How does a binder cover a surface where aromatic and aliphatic side chains sit among acids? That is the problem at this site on a DUF2513 domain-containing protein from Cyanobacteriota: nonpolar groups favor burial, while carboxylates are costly to take out of water.

Target sequence: MQLNRNIVQQVLEIAAEQGEAGFEEKDIAHLFGDEYDLVFHLDYLHEKGFITGEFTPGAYAAFAILPEPIHFIRGKITAEGQQYLQGLQQSSEVAMES

Starting minibinder, 66 residues: SLIDYIIIPINKIKIRTVEIIIAFLENYLERNRGDDAEEIEDLIKKLFNYHFQLKLELRKYEKRAQ

Backbone model:
């Protein structure tokens, strides 16, 4: 699986628009092909400290080696996430002007 | 506590094991693009998800140890 930087920027833009109200899976689901791709990107953002996130662990079906997917419930953009987004937006503007 | 000294290392071992399996499968796909590629890619997706779950669990145990 690979990180899509355009999707990262779009998620952060949505998160910034929602602000203190927070955002849910339904607010960003349209950006992804499946839930695994969604959670992969949120793992990145959460690990970097760009969002907070509430997740529920996946349950195990009987005799399963791997659990069902972890679920994203809700999250908020952090100050670090806002700074990172500003950097992405500035880089995009500079690239267009060149 | 003694449980914290046992559980935290076990979770770290699980995380490292999943990382090794992912690396092996990714290298396999790079060298052997066959009819099973889609199934292996699906397995890698599931392993990344499980890895994230393990990291969240480890953070919970580390907070309790503080």
């Amino acid at each position: 699986m690979q990180l899509n930087r355009n999707i990262v920027q779009q998620v952060l833009e949505i998160a910034a628009e929602q602000g203190e109200a927070g955002f849910e899976e339904k607010d960003i689901a349209h950006l992804f092909g499946d839930e695994y791709d969604l959670v992969f990107h949120l793992d990145y953002l959460h690990e970097k400290g760009f969002i907070t996130g509430e997740f529920t662990p996946g349950a195990y079906a009987a005799f399963a080696i791997l659990p069902e997917p972890i679920h994203f419930i809700r999250g908020k953009i952090t100050a670090e996430g806002q700074q990172y987004l500003q950097g992405l937006q500035q880089s995009s503007e500079v690239a267009m002007e060149s | 506590s003694l449980i914290d000294y046992i559980i935290i290392p076990i979770n770290k071992i699980k995380i490292r094991t999943v990382e090794i399996i992912i690396a092996f499968l990714e290298n396999y796909l790079e060298r052997n693009r066959g009819d099973d590629a889609e199934e292996i890619e699906d397995l890698i997706k599931k392993l990344f998800n499980y890895h994230f779950q393990l990291k969240l669990e480890l953070r919970k145990y580390e907070k309790r140890a503080q």

Nothing here has been assayed; all structures and effects on binding are predictions. Each round applies script-chosen substitutions to the working design, meaning the best binder so far. Substituted positions lie in binder helix 2 unless noted.

## Round 1: F52R

Phe52 rests against target Val39, Asp43, Phe55 and Ile70. The predicted verdict on F52R is detrimental. No reliable binding pose emerges, perhaps because a charge suits this largely nonpolar patch poorly, even with an acid nearby.

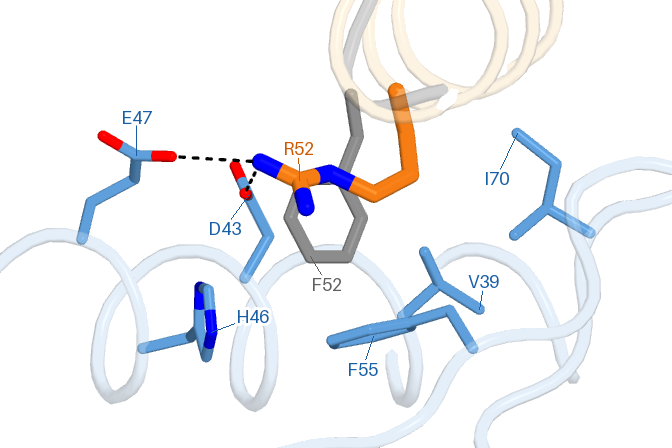
F52R, with the old side chain gray, the new one orange, and target residues including Val39, Asp43, Phe55 and Ile70 blue. The close-ups each come from a single predicted structure, whose polar contacts are dashed; some don't hold up in repeat predictions, and the text doesn't count them.

## Round 2: F52N

The same ring gives way to a small amide. The variant's modelled binding underperforms the working design. Its placement is uncertain, and asparagine is probably too small and polar to cover the patch.

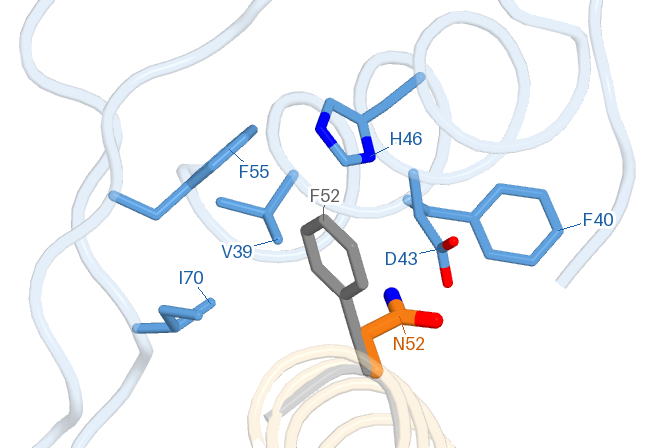
F52N overlaid on the earlier pose, near target Val39, Phe55 and Ile70.

## Round 3: N49D and L56V

Asn49 touches target Tyr36, Pro69 and Ile70 and hydrogen-bonds to the Ile70 backbone, while Leu56 meets target Phe55. In predicted binding, the pair is a step backward. No dependable pose results. Losing the amide donor or shortening the leucine could each be responsible.

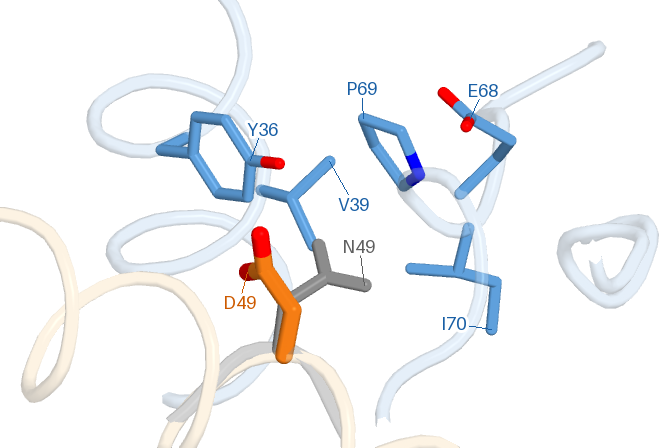
N49D overlaid on the earlier pose, near target Tyr36, Pro69 and Ile70.

## Round 4: Y50F and F52Y

Tyr50, lying against target Leu66 and Pro67, loses a hydroxyl, while Phe52 gains one in its patch. Computed affinity is compromised. The complex is not placed confidently, and neither substitution can be blamed alone.

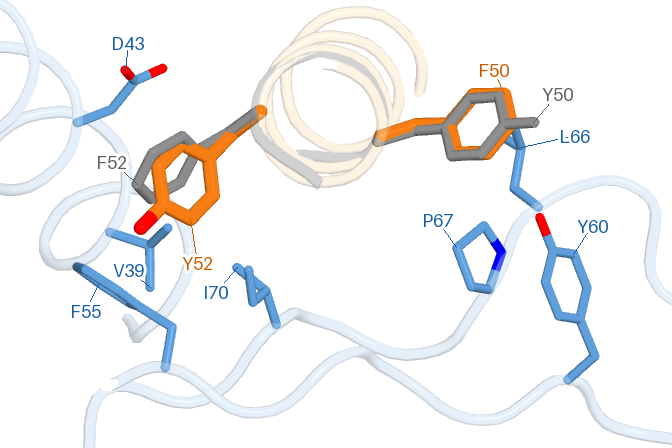
Y50F and F52Y overlaid on the earlier pose, near target Val39, Phe55, Leu66 and Pro67.

## Round 5: F52D

Aspartate replaces Phe52, whose contacts include target Asp43. The modelled verdict is detrimental. There is no convincing pose, plausibly because the substitution removes nonpolar surface and brings two acids together.

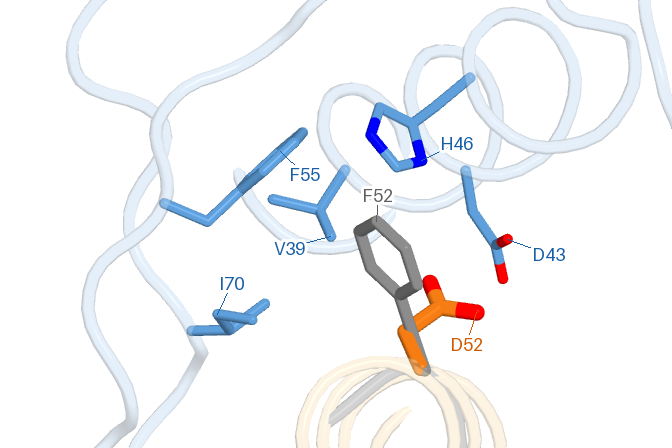
F52D overlaid on the earlier pose, near target Val39, Asp43 and Phe55.

## Round 6: F48Y

Phe48 leans on target Phe40. The F48Y variant's predicted binding far outperforms the working design, and it is carried forward. Tyr48 keeps that contact and also reaches target Met1, whose backbone gains a hydrogen bond from binder Glu26 in helix 1. Binder Gln53 trades packing against target Pro57 for Ile70, which Asn49 stops packing against. Better engagement of the target's N-terminus is the likely benefit.

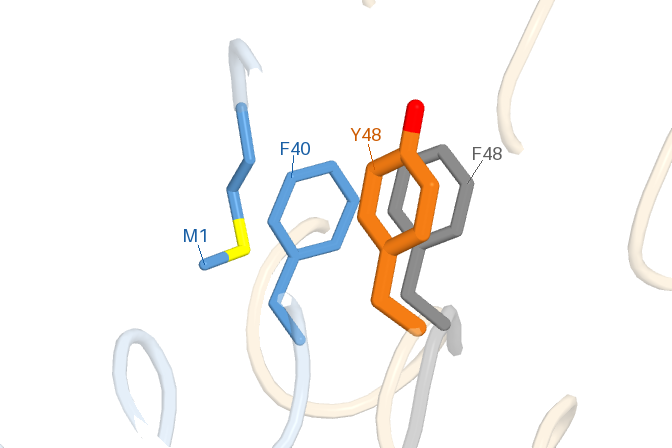
F48Y beside target Met1 and Phe40.

## Round 7: K46R and Y61W

Lys46 lies against target Tyr36, while Tyr61 has no consistent target contact. In modelled binding, the pair is an improvement, and both are kept. Arg46 spans target Tyr36 and Leu66, and Trp61 still has no regular partner. Arginine's longer reach may explain the gain, but its effect is not isolated.

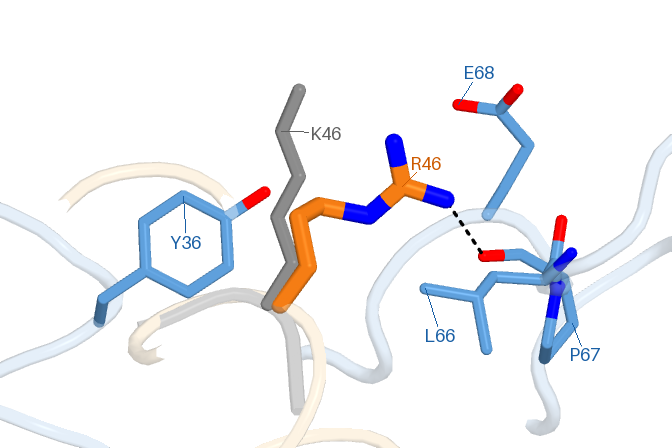
K46R beside target Tyr36, Leu66, Pro67 and Glu68.

## Round 8: F52Y and L56T

Phe52 now touches target His46 as well as its earlier partners, and Leu56 covers target Phe55. Expected affinity is severely compromised. No trustworthy pose is found. Both substitutions add hydroxyls that may be costly to bury. Both Tyr52 variants so far fare worse, though neither tests it alone.

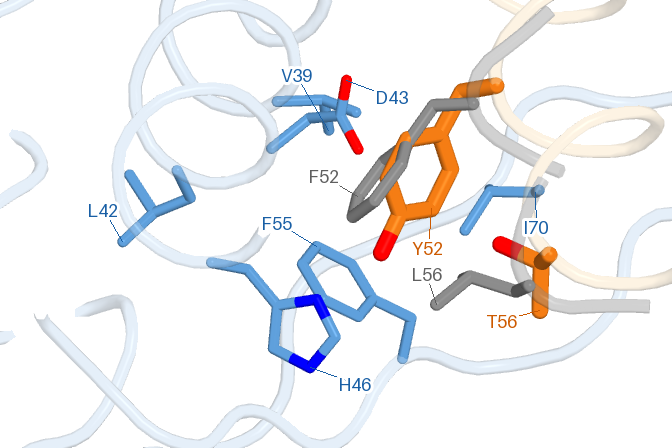
F52Y and L56T near target Val39, His46, Phe55 and Ile70.

## Round 9: N49Y and Q53Y

Asn49 and Gln53 hydrogen-bond to the target backbone at Ile70 and Gly58, respectively. The computed verdict on two tyrosines is strongly detrimental. The binder has no clear placement, suggesting that bulky rings cannot stand in for one or both amides against this loop.

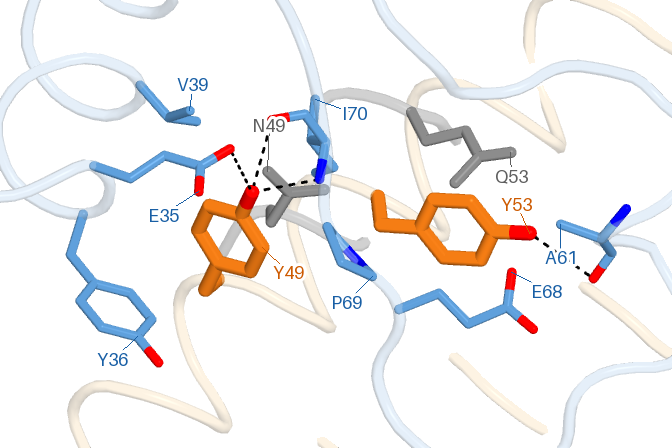
N49Y and Q53Y near target Tyr36, Ala61, Pro69 and Ile70.

## Round 10: Y48M and H51R

Tyr48 contacts target Met1 and Phe40, while His51 only grazes target Asp43. Predicted binding falls far below the working design. The new side chains keep those same partners, but binder Glu26 loses its bond to target Met1. That bond is also absent with Phe48, hinting that tyrosine supports it, although Arg51 may contribute to the loss.

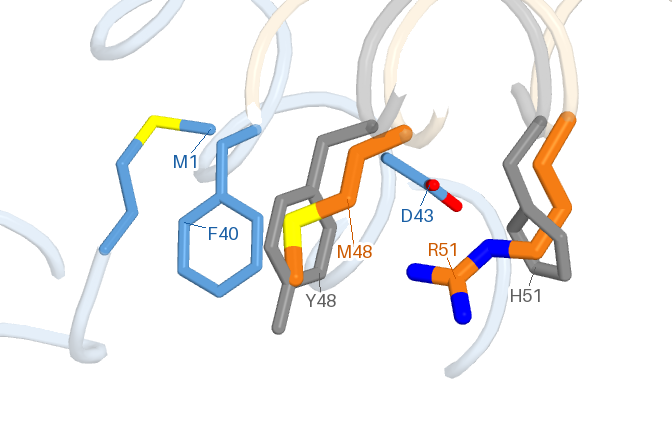
Y48M and H51R beside target Met1, Phe40 and Asp43.

## Round 11: K45N

Lys45 runs along target Met1 and Tyr36 and forms a salt bridge with Asp34. For modelled binding, K45N is a large step backward. The pose becomes uncertain, probably because asparagine has neither the charge for the acid nor the length for the packing.

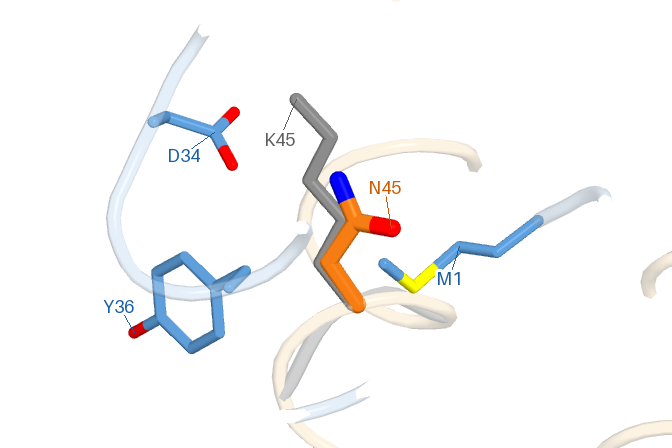
K45N overlaid on the earlier pose, near target Met1, Asp34 and Tyr36.

## Round 12: L43D and N49Y

Leu43 brushes target Leu66, while Asn49 contacts target Tyr36, Pro69 and the Ile70 backbone. Predicted affinity is badly compromised, with no reliable pose. N49Y is shared with round 9 and so is suspect, but a carboxylate near the target's leucine could also hurt.

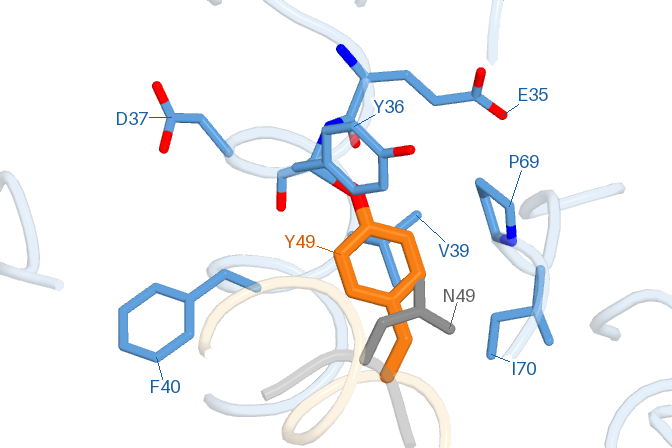
N49Y near target Tyr36, Val39, Pro69 and Ile70.

## Round 13: E26N and Q53D

Glu26, in helix 1, bonds to the target's Met1 backbone. Gln53 bonds to the target's Gly58 backbone and touches Ile70. The computed verdict is heavily detrimental. No pose is well supported; both replacements are shorter and may fail to reach those backbone partners.

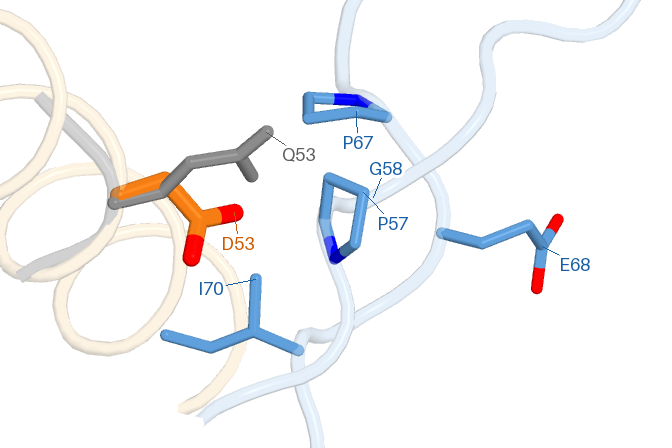
Q53D overlaid on the earlier pose, near target Pro57, Gly58 and Ile70.

## Round 14: L43F and R59K

Leu43 makes only marginal contact with target Leu66, and Arg59 hydrogen-bonds to target His46. The variant's predicted binding outperforms the working design, so both substitutions stay. Phe43 sits firmly against Leu66, while Lys59 hardly reaches His46. Added nonpolar contact may outweigh the lost bond, though the two changes are not tested separately.

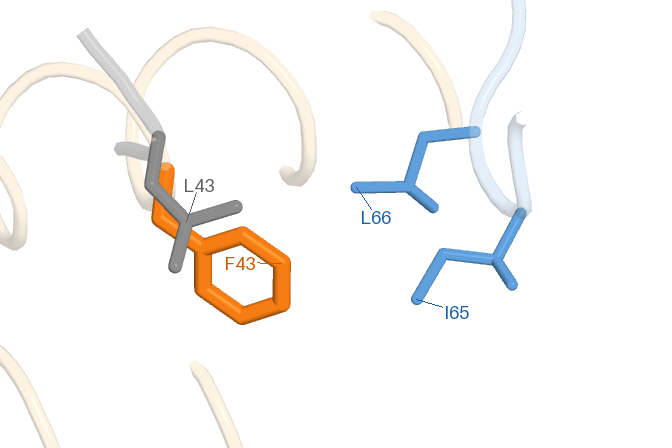
L43F beside target Ile65 and Leu66.

## Round 15: K55L

Lys55 forms salt bridges with target Asp43 and Glu47. In computed binding, K55L is a major setback. Leu55 merely rests against Glu47, and a new bridge from binder Lys59 to that acid does not make up the difference. The acidic pair appears to need a positive charge at position 55.

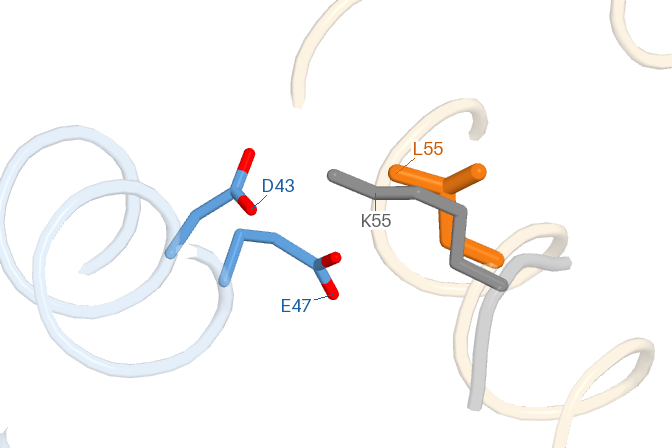
K55L beside target Asp43 and Glu47.

## Round 16: F52N

This substitution returns in the updated working design, where Phe52 contacts target Val39, Asp43, Phe55 and Ile70. Modelled affinity is greatly compromised. Again no credible pose emerges, suggesting that gains elsewhere cannot replace the ring.

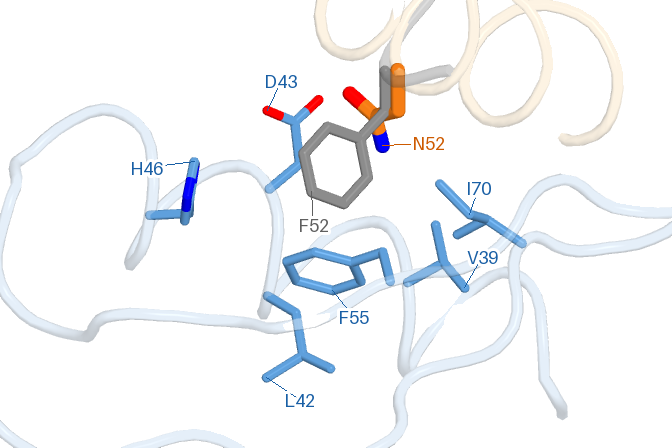
F52N overlaid on the earlier pose, near target Val39, Leu42, Phe55 and Ile70.

## What the predictions favor

The best design carries F48Y, K46R, Y61W, L43F and R59K, and its predicted binding is far better than the start's.

Final sequence: SLIDYIIIPINKIKIRTVEIIIAFLENYLERNRGDDAEEIEDFIKRLYNYHFQLKLELKKWEKRAQ

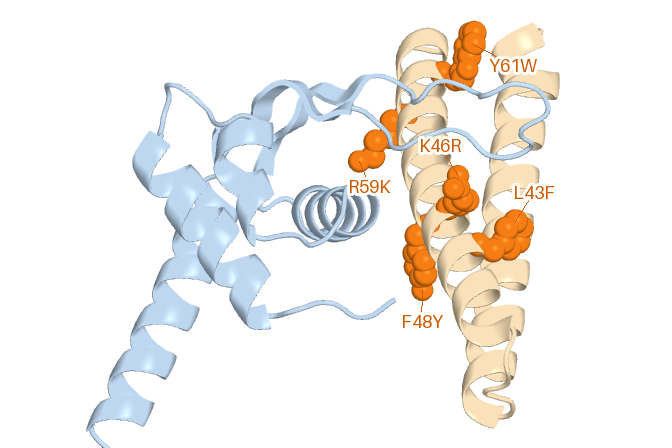
The final complex, with the target pale blue, the binder pale orange, and side chains that differ from the start as orange spheres.

The predictions favor a helix that matches each part of this mixed surface. For packing, that means phenylalanine at binder position 52 against target Val39, Phe55 and Ile70, and tyrosine at 48 against target Met1 and Phe40. Binder Leu56 also covers target Phe55, while Phe43, Arg46, Leu47 and Tyr50 gather around target Leu66, though none of these is tested alone.

The target's acids favor long, positive side chains: binder Lys45 for Asp34, and Lys55 for Asp43 and Glu47. Its loop backbone appears to suit the amides of binder Asn49 and Gln53, and its N-terminus suits Glu26, on evidence from contacts and paired substitutions. The predictions argue against charged or small polar residues at 52, against removing either lysine and, more tentatively, against bulky rings or acids at 49 and 53.